# A nanobody against a retropepsin-domain protein

The target is the Retropepsins domain-containing protein of *Candidatus* Hakubella thermalkaliphila.

Target sequence: MAYESKYDSDNFKPPAPIIRCSVSNPASPLKTEPVTVIGLVDSGAGITCIPLEVIRELDLKPVDVRTIYAYDGTGERKVIYSAGVHLPTSESPIIRVVGTEDDHALIGRDILNKWKLILNGPQEQLIVE

Starting nanobody, numbered sequentially: QVQLVESGGGLVQTGDSLRLSCAASGRTSSIAIMGWFRQAPGKERELVAAIDVKYGATYYADFAKGRFTISRDNAKNMLYLRMSSLKPEDTAVYYCAAAVKFNPTVKAEDYDYWGQGTQVTVSS

A model of the two together, with the target as the first chain:
Amino acid sequence: MAYESKYDSDNFKPPAPIIRCSVSNPASPLKTEPVTVIGLVDSGAGITCIPLEVIRELDLKPVDVRTIYAYDGTGERKVIYSAGVHLPTSESPIIRVVGTEDDHALIGRDILNKWKLILNGPQEQLIVE
Amino acid sequence: QVQLVESGGGLVQTGDSLRLSCAASGRTSSIAIMGWFRQAPGKERELVAAIDVKYGATYYADFAKGRFTISRDNAKNMLYLRMSSLKPEDTAVYYCAAAVKFNPTVKAEDYDYWGQGTQVTVSS
């Protein structure tokens, strides 16, 4: 399966590689409808982040607490959730995620390292093979 | 309700190109993703290509990559599949499909509306 998308220049300056994905509650897959989110491709993130609003909407329950380190090396304790993260290019894994105050998800290296990912800046084009 | 009508199928030779069209009518503003599927005799229906209606992101099966191009004309509610370098194994009925809910998985079961299909036959 190959996926191609233009960068988003409407919501991000400079234009950013995004993938539309959906998030589900793996404990209640028939009970709650998946929620669609914009996922920003972020190779600087080690762990995928889901908007807190989505976590509340899906009623995701904490499964752990872990220290997550920012780019500058500072540590912060974050609540960990188990989520189904549905992406167009791979099987939709159940993974451990953290919450974010942003209204978009961050797709981190926990997902990205499984892909042949091409970020073509001059063409503002994202390709996943 | 959404109605989908395919056209453009036919008999062609190996190496030829062909463009399929799909006209969408009805409550088309509710469509989140559109796609082309194909089914050869005795085989399961399989994705060829899909397009995210809002963001224009495209999805291609491995056999279609580099040979087929999906595109959409939003103003005319038309979906296209340009097929090039056709091979006998591309012989199938090709179906246009649409889903009102965005599901990033490209499984046939996630699509709500289907066209009648158009036959593509590729001879040696």

All structures and binding effects described here are computed estimates, and none has been tested experimentally.

## Trial 1: Ala32 to Lys

Swapping Ala32 to Lys in the binder's CDR1 scores far below the starting design, our first reference. Alanine only grazes target Arg20, and with lysine the complex cannot be modeled reliably. A long, positive side chain may crowd or repel the arginine.

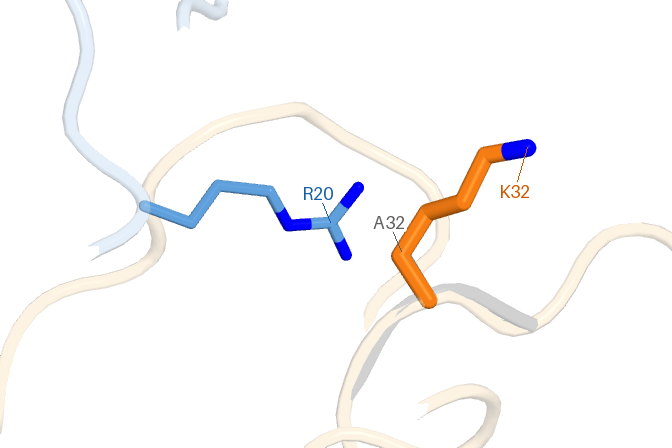
Ala32 to Lys overlaid on the earlier pose near target Arg20, with the old side chain gray, the new one orange and target residues blue. Only one of the repeated predictions is pictured each time, with dashes for its possible hydrogen bonds; some don't hold up in repeat predictions, and the text doesn't count them.

## Trial 2: Asn103 to Asp

Asn103 to Asp, in CDR3, is predicted to be neutral. Neither side chain touches the target consistently, although framework Lys65 loses its packing against target Glu129. The reference stays.

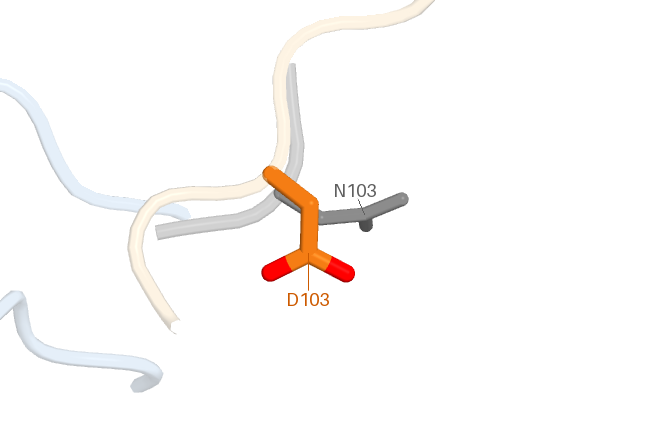
Asn103 to Asp, with no target residue close enough to draw.

## Trial 3: Thr58 to Lys, Asn103 to Asp

Thr58 to Lys in CDR2, together with Asn103 to Asp, ranks higher and becomes the reference. Position 58 keeps its backbone hydrogen bond with target Glu4, a strand residue, and the lysine now also lies against that glutamate. Binder Tyr60 gains contact with Glu4 too, while binder Ala57 loses target Ser5.

Since Asp103 alone was neutral, Lys58 probably supplies the gain. Its length and positive charge plausibly suit an acidic neighbor.

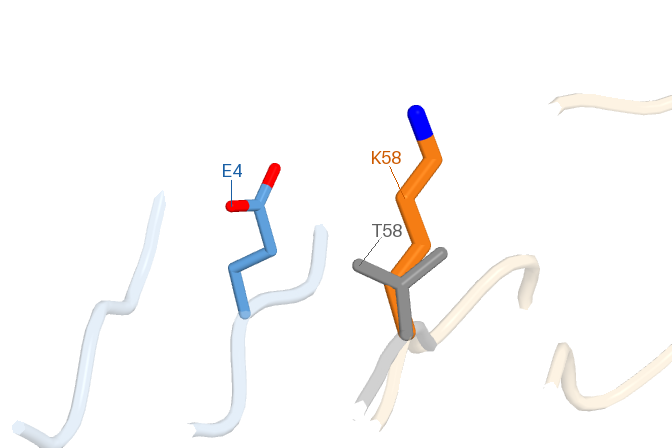
Thr58 to Lys beside target Glu4.

## Trial 4: Phe102 to Met

Phe102 to Met, in CDR3, comes out far behind in the prediction. The phenyl ring rests against target Arg20, whereas methionine leaves the binding pose uncertain. Hydrophobicity alone seems insufficient, perhaps because a flexible chain lacks the ring's flat face.

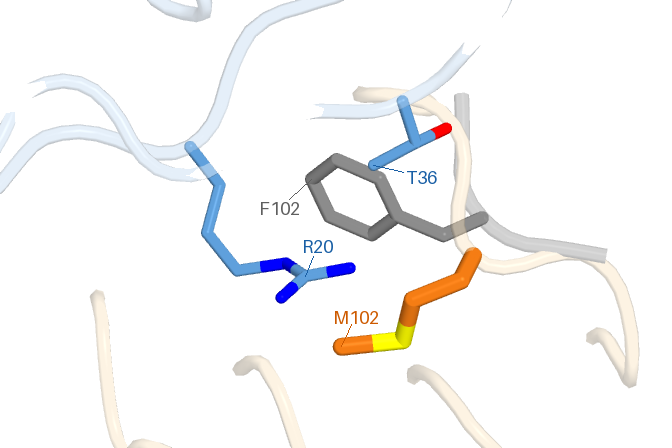
Phe102 to Met near target Arg20 and Thr36.

## Trial 5: Phe102 to Asn

Phe102 to Asn ranks much lower than the reference. Again, no dependable pose emerges. A small polar amide probably cannot replace the broad surface that the ring offers target Arg20.

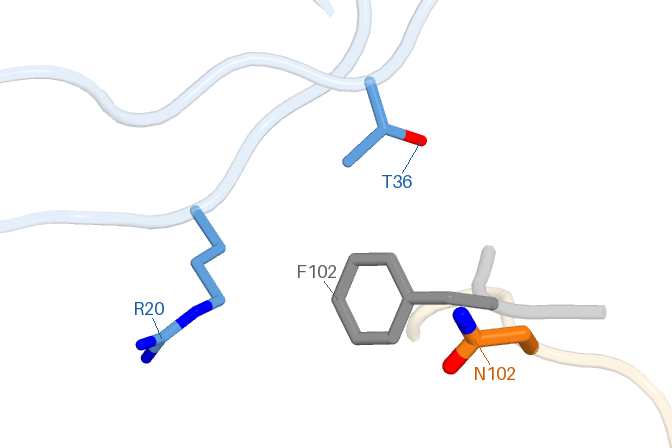
Phe102 to Asn near target Arg20 and Thr36.

## Trial 6: Asp52 to Glu, Tyr55 to Met

The CDR2 pair Asp52 to Glu and Tyr55 to Met is predicted to be strongly deleterious. Glutamate preserves the salt bridge to target Arg20 and adds packing there. Methionine also touches Arg20 but gives up tyrosine's contact with target Ile38, and binder Lys58 no longer lies against target Glu4. Either swap could be responsible.

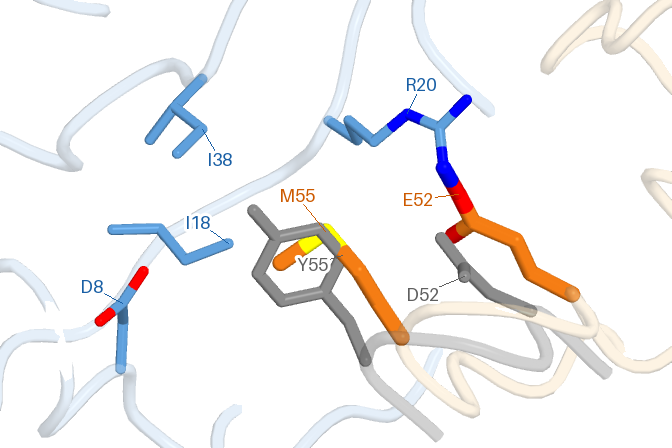
Asp52 to Glu and Tyr55 to Met among target Asp8, Ile18, Arg20 and Ile38.

## Trial 7: Ala57 to Phe, Phe102 to Tyr

Combining Ala57 to Phe in CDR2 with Phe102 to Tyr scores well below the reference. The original residues contact target Tyr3 and Arg20, respectively, but the variant has no trustworthy placement. A ring may be too bulky at 57, though the added hydroxyl at 102 could also contribute.

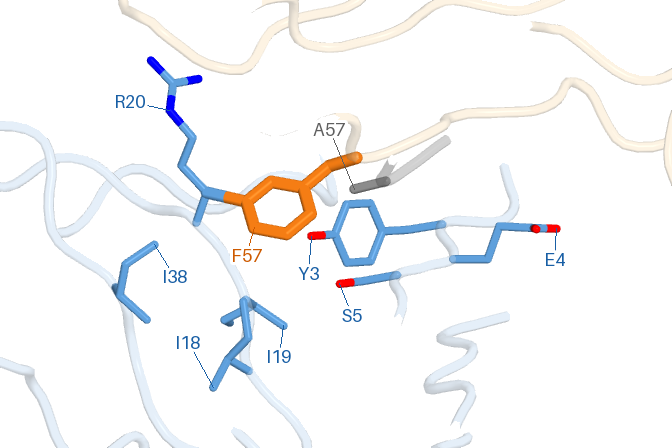
Ala57 to Phe near target Tyr3, Glu4, Ser5 and Arg20.

## Trial 8: Asp52 to Gln, Lys54 to Tyr

With Asp52 to Gln and Lys54 to Tyr, both in CDR2, the design ranks far lower. Its position on the target becomes uncertain. Neutral glutamine cannot form aspartate's salt bridge to target Arg20, which is one plausible cause. Lys54 only brushed that arginine, but tyrosine's bulk might interfere too.

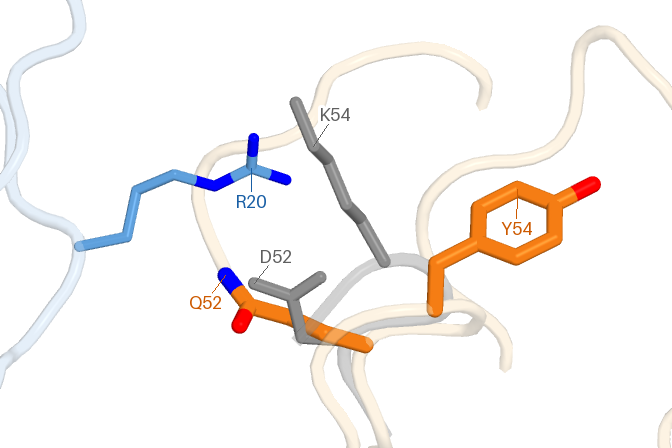
Asp52 to Gln and Lys54 to Tyr overlaid on the earlier pose near target Arg20.

## Trial 9: Tyr55 to Phe, Tyr59 to His

Tyr55 to Phe plus Tyr59 to His, in CDR2, falls far behind in the prediction. Position 55 still meets target Arg20 and Ile38, and position 59 still meets target Tyr3 and Pro88. The contacts do not explain the drop, and the two swaps cannot be judged separately.

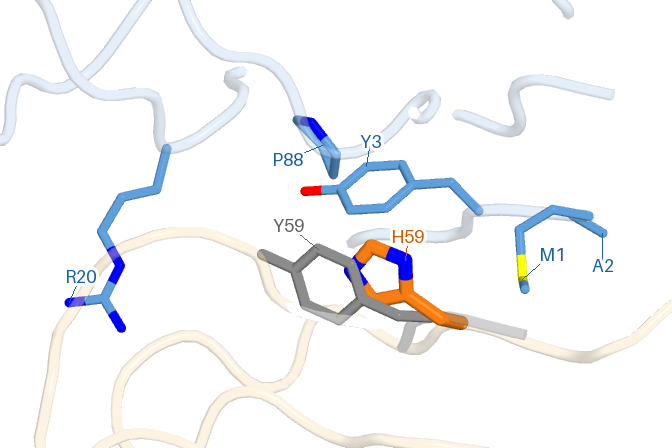
Tyr59 to His near target Met1, Tyr3 and Pro88.

## Trial 10: Pro104 to Glu

The prediction for Pro104 to Glu, in CDR3, is strongly deleterious. Proline nestles against target Cys21, Ser22 and His86, while glutamate yields no convincing complex. The swap probably both loosens the loop and forces a charge into a snug site.

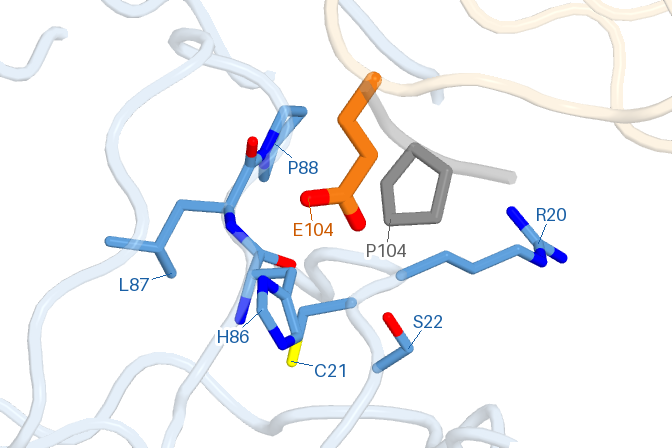
Pro104 to Glu near target Cys21, Ser22, His86 and Pro88.

## Trial 11: Tyr111 to Phe

Tyr111 to Phe, in CDR3, is predicted to be beneficial and joins the reference. Neither ring makes lasting contact with the target, and framework Leu47 loses its contact with target Met1. The interface offers no explanation, so any benefit of removing the hydroxyl may arise within the nanobody.

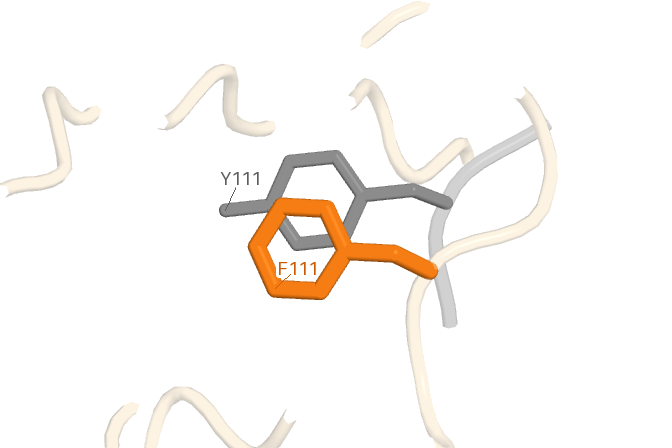
Tyr111 to Phe, with no target residue close enough to draw.

## Trial 12: Phe102 to Gly

Phe102 to Gly scores far below the new reference. Glycine forms a backbone hydrogen bond to target Arg20, but the ring's packing against Arg20 and Thr36 disappears. Binder Pro104 also loses target His86, and binder Leu47 replaces Tyr59 against target Met1. The new bond apparently cannot compensate for the missing ring.

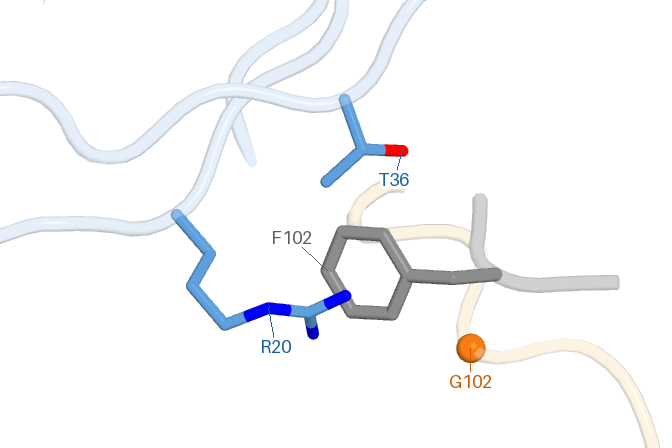
Phe102 to Gly near target Arg20 and Thr36.

## Trial 13: Asp52 to Glu

On its own, Asp52 to Glu ranks lower. The salt bridge to target Arg20 survives, so charge is evidently not the whole requirement. Glutamate's extra methylene may make the geometry less favorable.

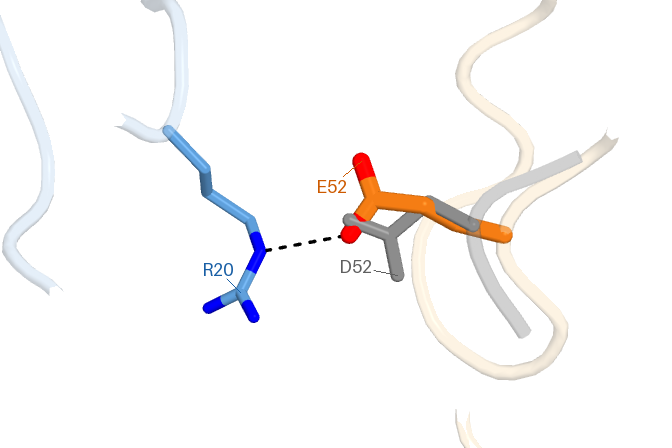
Asp52 to Glu beside target Arg20.

## Trial 14: Lys101 to Pro, Phe102 to Tyr

The CDR3 swaps Lys101 to Pro and Phe102 to Tyr come out behind in the prediction. Proline loses lysine's salt bridge to target Glu33. Tyrosine stays against target Arg20 and Thr36 and adds a hydrogen bond to the Arg20 backbone, while binder Pro104 and Val106 gain target Pro88 and Met1, respectively.

Tyrosine can therefore fit at 102 in the model, but its individual effect remains unknown.

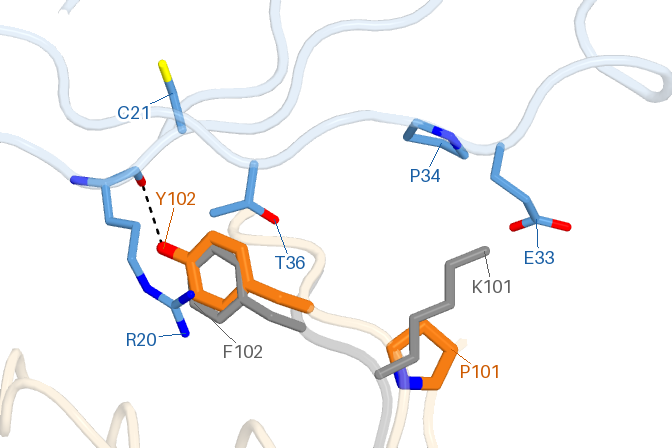
Lys101 to Pro and Phe102 to Tyr near target Arg20, Glu33 and Thr36.

## Trial 15: Lys101 to Tyr

Lys101 to Tyr scores below the reference. The salt bridge to target Glu33 gives way to a glancing contact with target Pro34. The cost could reflect either the lost charge or an awkwardly placed ring.

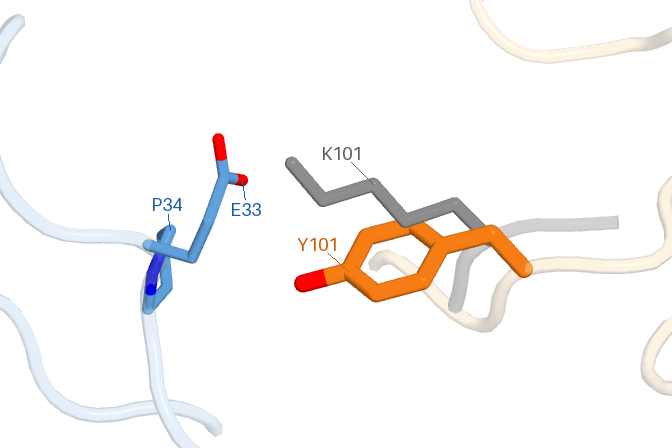
Lys101 to Tyr near target Glu33 and Pro34.

## Trial 16: Lys101 to Asn

Lys101 to Asn ranks level with the reference, which keeps its lysine. Asparagine makes no persistent target contact, so the salt bridge to target Glu33 appears dispensable. This suggests that tyrosine's penalty comes more from its bulk or character than from the missing charge.

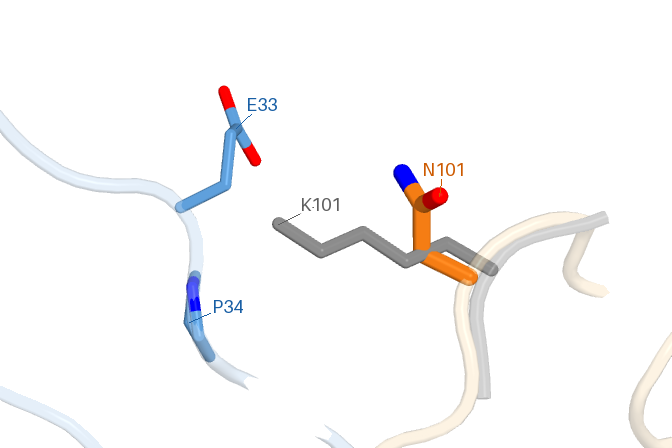
Lys101 to Asn near target Glu33 and Pro34.

## Trial 17: Ala57 to Gly, Val100 to Leu

Ala57 to Gly in CDR2 and Val100 to Leu in CDR3 together come out ahead in the prediction, and both enter the reference. Where alanine pressed against target Tyr3, glycine only skims Tyr3, Glu4 and Ser5. Neither residue at 100 steadily touches the target, but binder Pro104 gains target Pro88 and binder Val106 gains target Met1.

Glycine might ease the approach to the target strand, or leucine might adjust CDR3. Neither is tested alone.

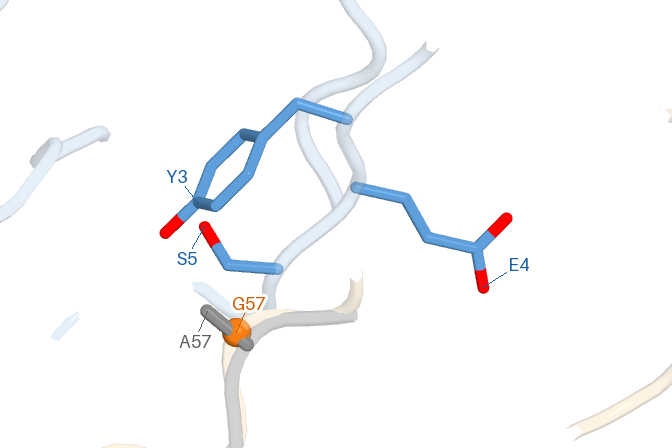
Ala57 to Gly beside target Tyr3, Glu4 and Ser5.

## Trial 18: Gly57 to Asn, Phe102 to Gln

Gly57 to Asn with Phe102 to Gln ranks much lower. Asparagine hydrogen-bonds to target Tyr3 and contacts Tyr3 and Ser5, but glutamine loses the ring's hold on target Arg20, Cys21 and Thr36. The binder's Asp52 salt bridge also breaks, and its Tyr55 and Tyr60 lose target Ile38 and Glu4, respectively. The pattern fits earlier removals of the ring, although Asn57 may share responsibility.

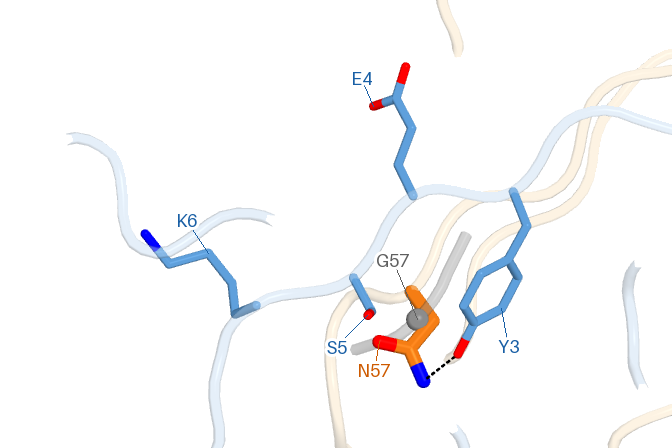
Gly57 to Asn beside target Tyr3, Glu4, Ser5 and Lys6.

## The final design

The best design is the one from trial 17, carrying Ala57 to Gly, Thr58 to Lys, Val100 to Leu, Asn103 to Asp and Tyr111 to Phe. It scores far above the start, and its interface is confidently predicted.

Final sequence: QVQLVESGGGLVQTGDSLRLSCAASGRTSSIAIMGWFRQAPGKERELVAAIDVKYGGKYYADFAKGRFTISRDNAKNMLYLRMSSLKPEDTAVYYCAAALKFDPTVKAEDFDYWGQGTQVTVSS

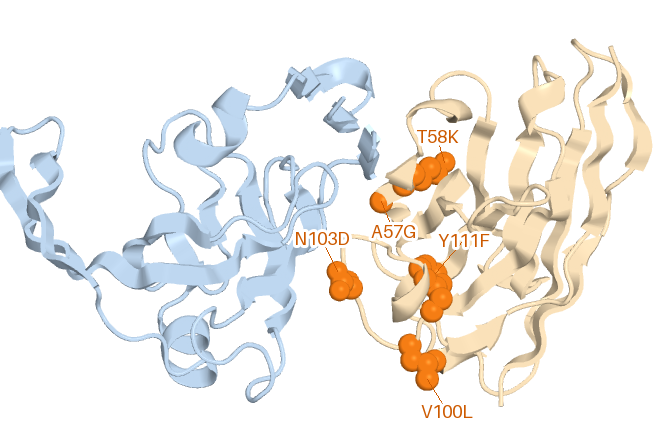
The final complex, with the target pale blue, the binder pale orange and the changed side chains as orange spheres.

## What this target wants from a binder

The predictions favor surrounding target Arg20 with a short acid, Asp52, and an aromatic ring, Phe102. Binder Tyr55 covers Arg20 and target Ile38, while Tyr59 meets target Met1, Tyr3 and Pro88. Both tyrosines are worth keeping, though they were only changed in paired swaps. Compact, rigid Pro104 suits the patch at target His86, Leu87 and Pro88.

Along the target's N-terminal strand, the favored design makes backbone hydrogen bonds from Lys58 to target Glu4 and from Tyr60 to target Ala2. A long, basic side chain suits position 58, and a small residue appears safest at 57. Position 101 accepts lysine or asparagine.

The predictions argue against nonaromatic residues at binder position 102, a longer acid at 52, lysine at 32, tyrosine at 101 and glutamate at 104.